The target is the DsrH like protein from an unclassified Methanothrix: MDVFLLTKPPKSERSELCLKLLVRSERSRLYLAGDGVYHLLSQAGEIPPSCDVLACKEDVAARGVVPSGRAEVLDEFYDNLVEEVMESTGRFFSF

The starting binder is a nanobody, numbered sequentially along its chain: DVQLVESGGGLVQPGGSLRLSCAASESDLDDDLMAWYRQGPGEQRELVAVIVLFDVKRYADSVKGRFTISRDNAKNMVYLLMSNLRPEDTAVYYCNRDSLGPWGQGTQVTVSS

Predicted structure:
């Protein structure tokens, strides 16, 4: 399981790289925090359907983003993230 | 480009302590994940400790209870405090944001009597 953390908004250089690497990953989980939660807006057809998507509850609330059911919204986002990073046998990427 | 420079390694006796430092060449380590890795002789690089926003931390089982990761945002520094060191902890230690690299030169820790 590859783990991705994305904190940058859509159309940034870091986000474009993140999405390119996501497409190449066989099994991935995408953690969205900060401005990364804007990837949940309706223009975001670029996240592979096979990718599990998780979002920081505080960050989606602060930005007024309404999750459409695409992503699981987590109260303990950072705890879940670091637990998976330490336990995963896949690669870890931070954007 | 951000460069990460590791320091603080050295030769230490078993049971000893060291504090490793990770300095960024740019000013901003503020809200991203930072991690310490190590690579022992003939081994693959392994993740040792991770710290993210709000000082949420996790450790590899092999170092839990002995190592502490921390950061000082005012100085743009990340630290690894290593205590009760064992010969198995001998490695080159690296800090990084993720698995991609680029990797710095690292800092050598040698635990030997």
């Amino acid at each position: 399981m590859d783990v991705f953390l994305l904190t940058k908004p859509p159309k940034s250089e870091r986000s474009e790289l993140c999405l390119k690497l996501l497409v190449r990953s066989e099994r991935s989980r995408l953690y969205l925090a900060g401005d990364g939660v804007y990837h949940l807006l309706s223009q975001a057809g670029e996240i592979p359907p096979s990718c599990d998507v998780l979002a920081c509850k505080e960050d989606v609330a602060a930005r007024g983003v309404v999750p459409s059911g695409r992503a699981e919204v987590l109260d303990e986002f950072y705890d879940n993230l670091v637990e998976e990073v330490m336990e995963s046998t896949g690669r870890f990427f931070s954007f | 480009d951000v460069q990460l420079v590791e320091s603080g390694g050295g030769l230490v006796q078993p049971g000893g302590s060291l504090r490793l430092s990770c300095a960024a060449s740019e000013s901003d380590l503020d809200d991203d994940l930072m991690a310490w890795y190590r690579q022992g002789p003939g081994e693959q690089r392994e993740l040792v400790a991770v710290i993210v926003l709000f000082d949420v931390k996790r450790y590899a089982d092999s170092v839990k209870g002995r190592f502490t990761i921390s950061r000082d945002n005012a100085k743009n520094m990340v630290y690894l405090l290593m205590s009760n060191l064992r010969p198995e902890d001998t490695a080159v230690y690296y800090c990084n944001r993720d698995s991609l690299g680029p990797w710095g030169q690292g800092t050598q820790v040698t635990v030997s009597s």

Everything said here about structures and binding comes from computational prediction, not measurement.

## Mutant 1: CDR1

L33->Y was predicted to diminish binding. The binder's leucine had packed on F92, in a target strand. Tyrosine kept that contact and also reached target V85, so a large ring may fit poorly here despite touching more.

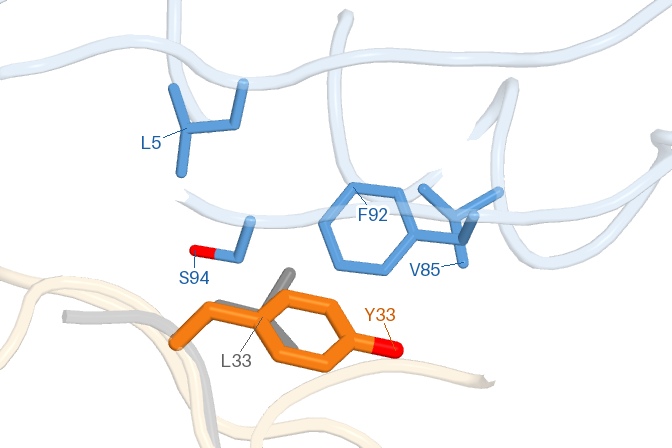
L33->Y near target V85 and F92, with the old side chain gray, the new one orange and target residues blue. Only one of the repeated predictions is pictured each time, with dashes for its possible hydrogen bonds; the discussion ignores those that don't recur across predictions.

## Mutant 2: all three CDRs

With D32->N/V50->H/D98->R, computed binding fell sharply, and no reliable pose emerged. Binder V50 had rested on target V82 and M86, and D98 against target F92, F93 and S94. A polar ring on that greasy helix or the charge reversal could be responsible.

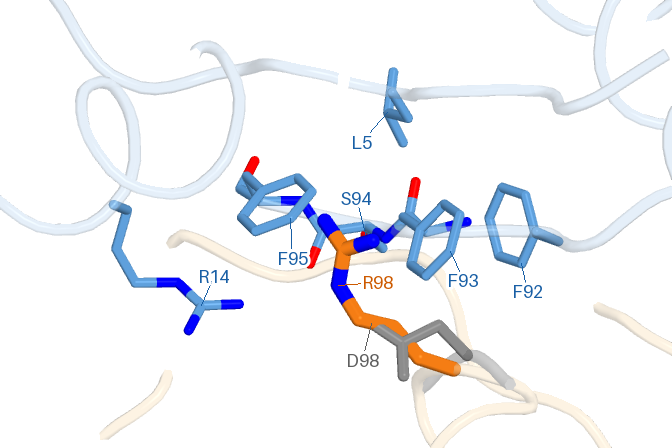
D98->R, overlaid on the earlier design's pose, near target R14 and F92 to F95.

## Mutant 3: CDR3

L100->F left predicted affinity essentially unchanged. The ring lay on target F93, as leucine had, while binder D98 lost its packing on target S94. The starting design remained the running best.

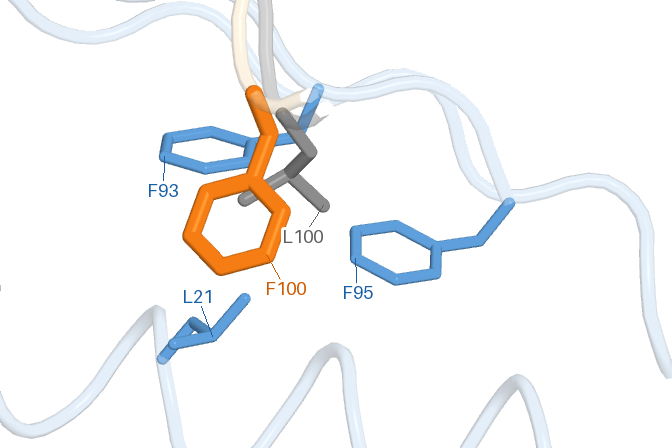
L100->F beside target L21, F93 and F95.

## Mutant 4: CDR2 and CDR3

Computed binding held steady with Y59->D/S99->A/L100->Q, which was not kept. Alanine lost serine's side-chain contacts with target F92 but preserved the hydrogen bond between their backbones. Glutamine still packed on target F93, and binder position 59 only grazed target M86, suggesting tolerant sites.

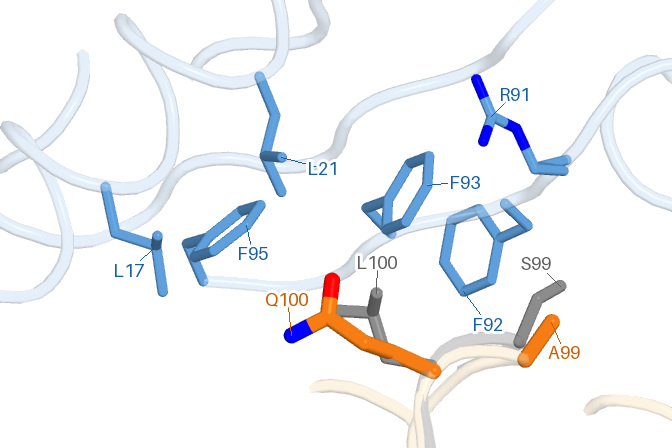
L100->Q and S99->A near target R91, F92 and F93.

## Mutant 5: CDR1 and CDR3

Predicted affinity decreased with L33->F/D98->E/L100->F. Like tyrosine earlier, binder F33 reached target V85, and F100 added target R91. The longer E98 lost the contact with target F92 and the hydrogen bond to the S94 backbone. Since L100->F was neutral alone, the other changes are likelier causes.

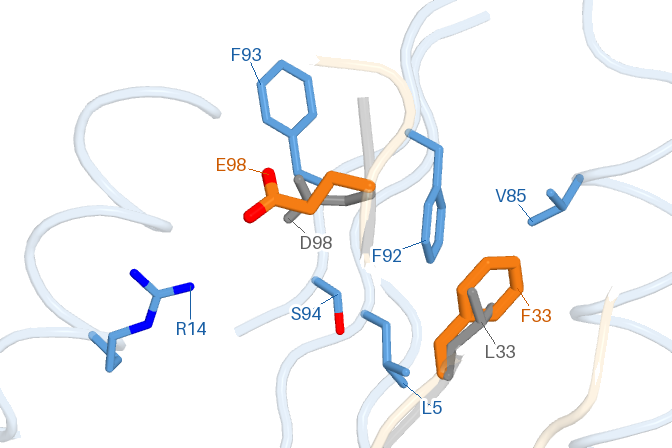
D98->E and L33->F near target V85, F92, F93 and S94.

## Mutant 6: CDR1

D32->E made no real difference to computed binding and was dropped. Aspartate had brushed target loop residues T7 and K8, and glutamate brushed only T7. Binder D98 again slipped off target S94 without evident cost.

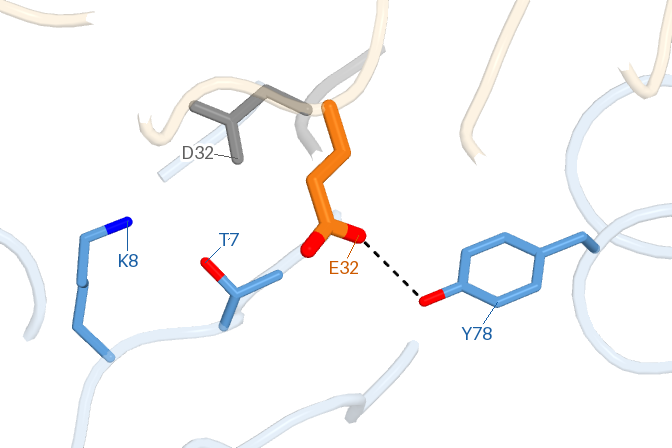
D32->E near target T7, K8 and Y78.

## Mutant 7: CDR1 and CDR3

L33->R/R97->Y/D98->E was predicted to bind far more weakly, and the model could not place it with confidence. Binder R97 had only skimmed target F92 and S94. Arginine at 33 brought a charge where leucine had met target F92, a plausible but unisolated cause.

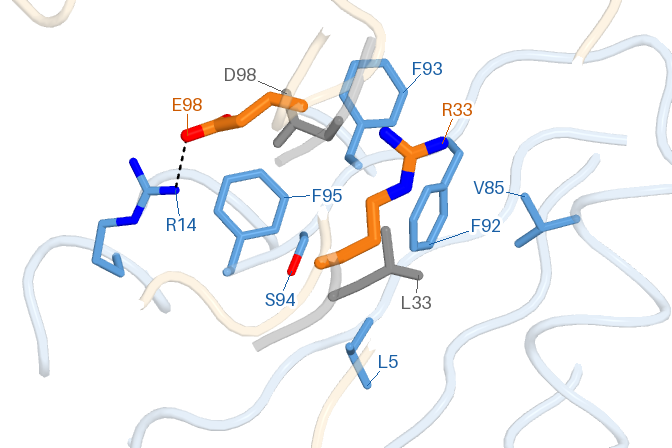
D98->E and L33->R with target R14, V85 and F92 to F95.

## Mutant 8: CDR1 and CDR2

Computed binding dropped steeply for D32->S/L33->R/Y59->F, again with no dependable pose. Binder D32 and Y59 had been marginal contacts, which casts further suspicion on arginine in leucine's hydrophobic site.

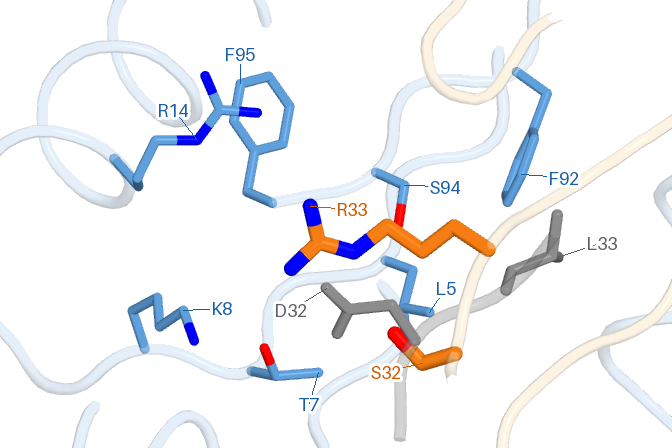
L33->R and D32->S with target T7, K8, F92 and S94.

## Mutant 9: all three CDRs

D30->S/R58->G/D98->N was predicted to boost binding and became the running best. Binder position 30 had no stable contact either way. Glycine gave up arginine's salt bridges to target D79 and E83 and most of its packing on V82 and M86. N98 packed only on target F93, but the backbone of target S94 now hydrogen-bonded with binder L33 and R97. Closer pairing with this strand may have outweighed the losses, though no single change can be credited.

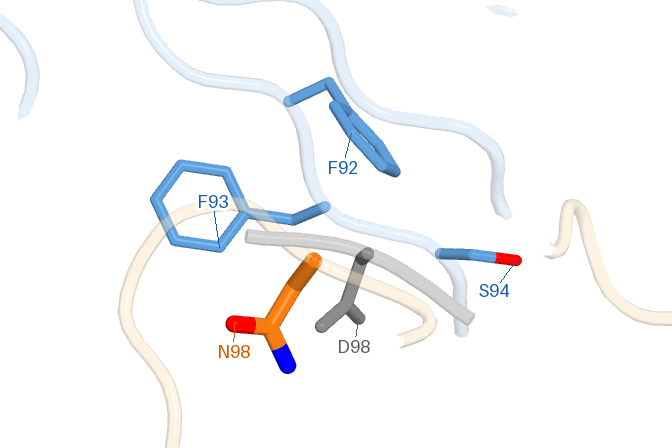
D98->N beside target F92, F93 and S94.

## Mutant 10: CDR1

Predicted affinity increased with L33->I, making this the running best. Leucine had by now been packing on target L81 and F92. Isoleucine added target L5 and S94 and kept the backbone hydrogen bond, while binder D32 gained packing on S94. The branched side chain apparently fitted well between the target's helix and strands.

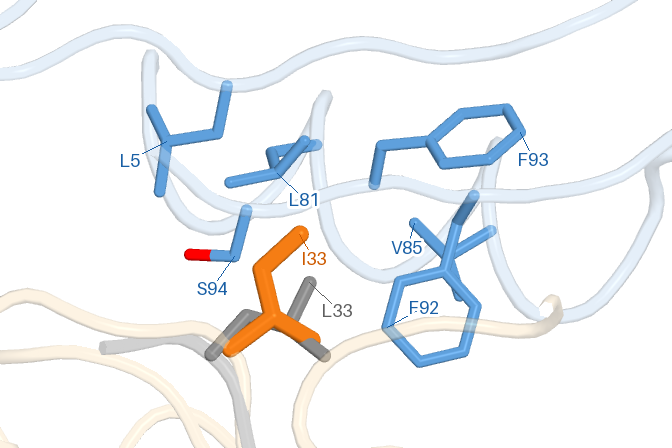
L33->I among target L5, L81, F92 and S94.

## Mutant 11: CDR2

V52->T sent computed binding down. Valine had touched target helix residues Y78 and V82, whereas threonine touched only Y78. In CDR1, D31 lost target T7 and D32 lost target S94. The two side chains have similar shapes, so the hydroxyl probably suited this nonpolar patch poorly.

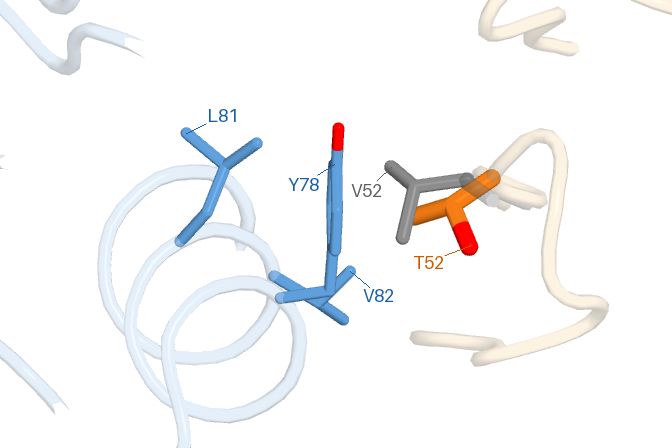
V52->T against target Y78, L81 and V82.

## Mutant 12: CDR1 and CDR2

The I33->V/V52->L/Y59->F mutant was predicted to bind more weakly. The shorter V33 lost target L5, L81 and the backbone hydrogen bond to S94. L52 gained target L81, and F59 stayed peripheral. Binder D31 and D32 lost their contacts again, hinting that position 52 affects how CDR1 sits.

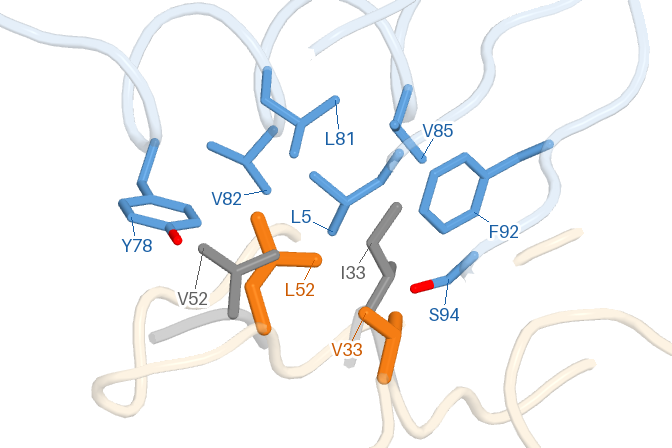
I33->V and V52->L near target L5, Y78, L81 and F92.

## Mutant 13: all three CDRs

A35->V/V52->Y/R97->K lowered predicted affinity. Binder position 35 still packed on target F92, while Y52 traded target V82 for L5 and L81. Lysine lacked arginine's close approach to the like-charged target R14, but also its backbone bond to S94. With the D31 and D32 contacts gone too, the binder may have loosened along the strand.

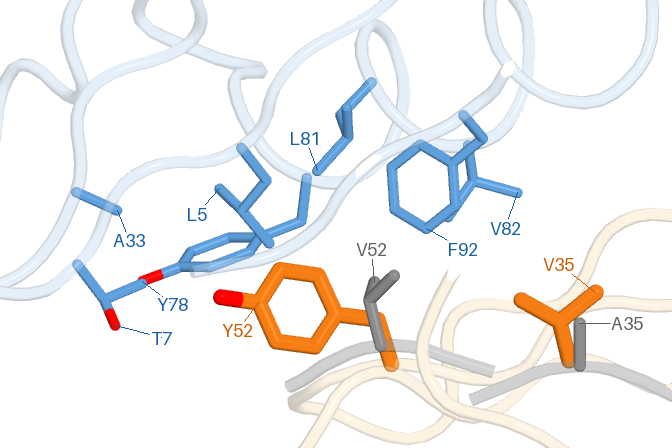
V52->Y and A35->V near target L5, Y78, L81 and F92.

## Mutant 14: CDR2

L53->Y/V56->N/G58->M was predicted to diminish binding greatly. Y53 stayed on target Y78, N56 swapped packing on target D79 for a hydrogen bond, and M58 covered target V82, E83 and M86. Binder V50 gained target V85, while D31 lost target T7 and F54 lost Y78. These contacts do not explain so large a decline.

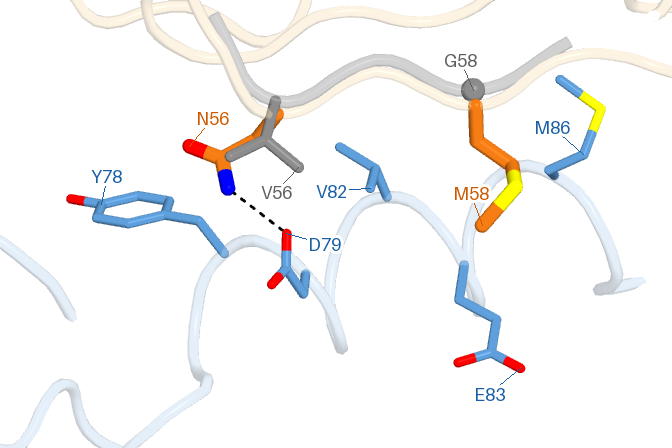
V56->N and G58->M along target Y78, D79, V82, E83 and M86.

## Mutant 15: CDR1 and CDR2

Computed binding went far down with D32->L/V52->M/Y59->S. Leucine could not replace aspartate's hydrogen bond to target S94 and found no lasting contact. M52 added target L81 and S59 remained marginal, but binder I33 lost L81 and its backbone bond to S94, and D31 lost target T7. CDR1 seems to have been unseated.

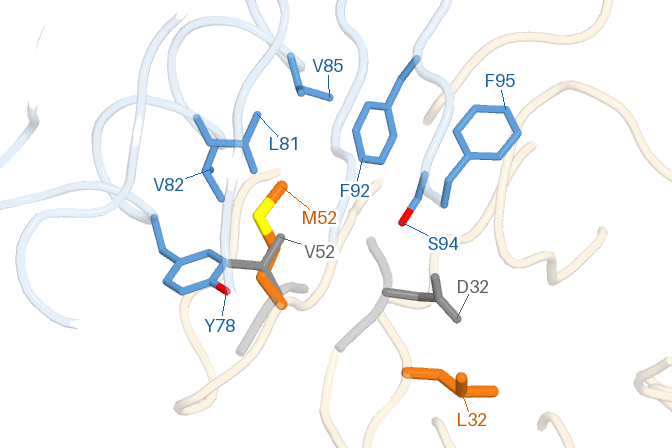
V52->M and D32->L near target Y78, L81, V82 and S94.

## Mutant 16: CDR2

Predicted affinity decreased with L53->S/D55->G/G58->N. Serine let go of target Y78, position 55 remained out of contact, and N58 packed on target V82 and M86. Binder D1 gained a salt bridge to target R14, and V50 and L100 added packing. As in mutant 14, new contacts at 58 accompanied a decline, so a side chain there may be unhelpful.

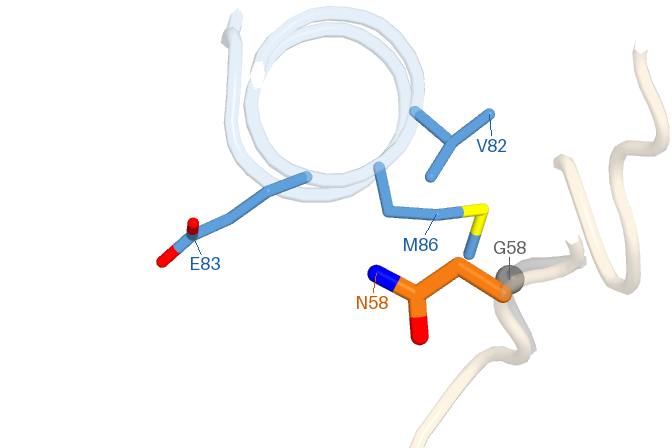
G58->N beside target V82, E83 and M86.

## Mutant 17: CDR1 and CDR2

L29->I/I33->L/L53->G was predicted to bind more tightly and became the running best. Binder position 29 made no steady contact before or after. L33 gave up packing on target L5 and S94 but kept L81, F92 and the backbone bond. G53 and binder F54 largely withdrew from target Y78, and V52 shifted from target V82 to L81. The contacts leave the gain unexplained, though glycine may have let CDR2 relax.

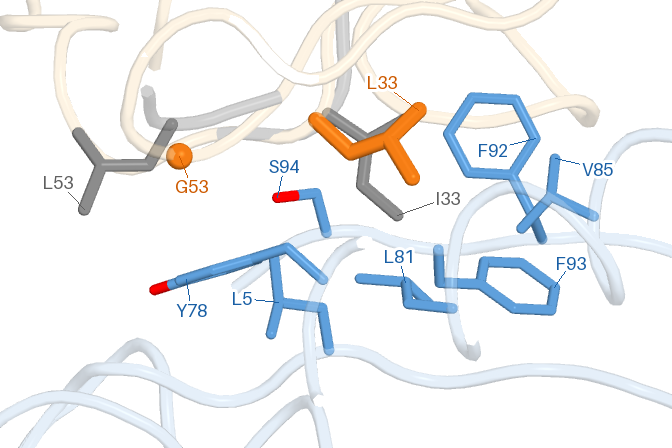
I33->L and L53->G near target Y78, L81, F92 and S94.

## What the predictions favor

Mutant 17 was the best overall, with a confidently modelled interface and predicted binding far stronger than at the start. It carried L29->I/D30->S/L53->G/R58->G/D98->N, with position 33 back at leucine.

Final sequence: DVQLVESGGGLVQPGGSLRLSCAASESDISDDLMAWYRQGPGEQRELVAVIVGFDVKGYADSVKGRFTISRDNAKNMVYLLMSNLRPEDTAVYYCNRNSLGPWGQGTQVTVSS

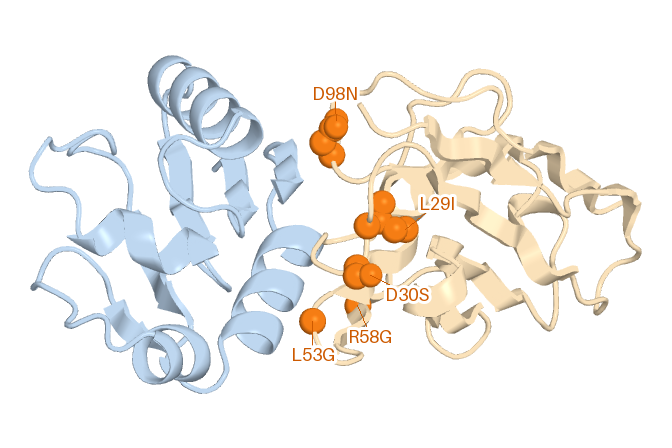
The final complex, with the target pale blue, the binder pale orange and side chains that differ from the start as orange spheres.

Along the target's strand, the predictions favored backbone hydrogen bonds from binder 33 and 97 to S94 and from 99 to F92. Binder D32 added a hydrogen bond to S94, A35 and Y37 packed on F92, and N98 and the tolerant position 100 covered F93. Position 33 did best as leucine or isoleucine, between target L81 and F92.

On the target's helix, Y78, L81, V82, V85 and M86 were met by modest nonpolar side chains: binder L47, V50, V52 and V56. Glycine at 53 and 58 featured in improved mutants, and the salt bridges to target D79 and E83 appeared dispensable.

The predictions argued against aromatic rings or arginine at binder position 33 and against polar or larger replacements for V52, although most of these were tested alongside other changes. Extra contacts often came with weaker predicted binding, so preserving the hydrogen bonds along the target's strand looked more useful than adding bulk.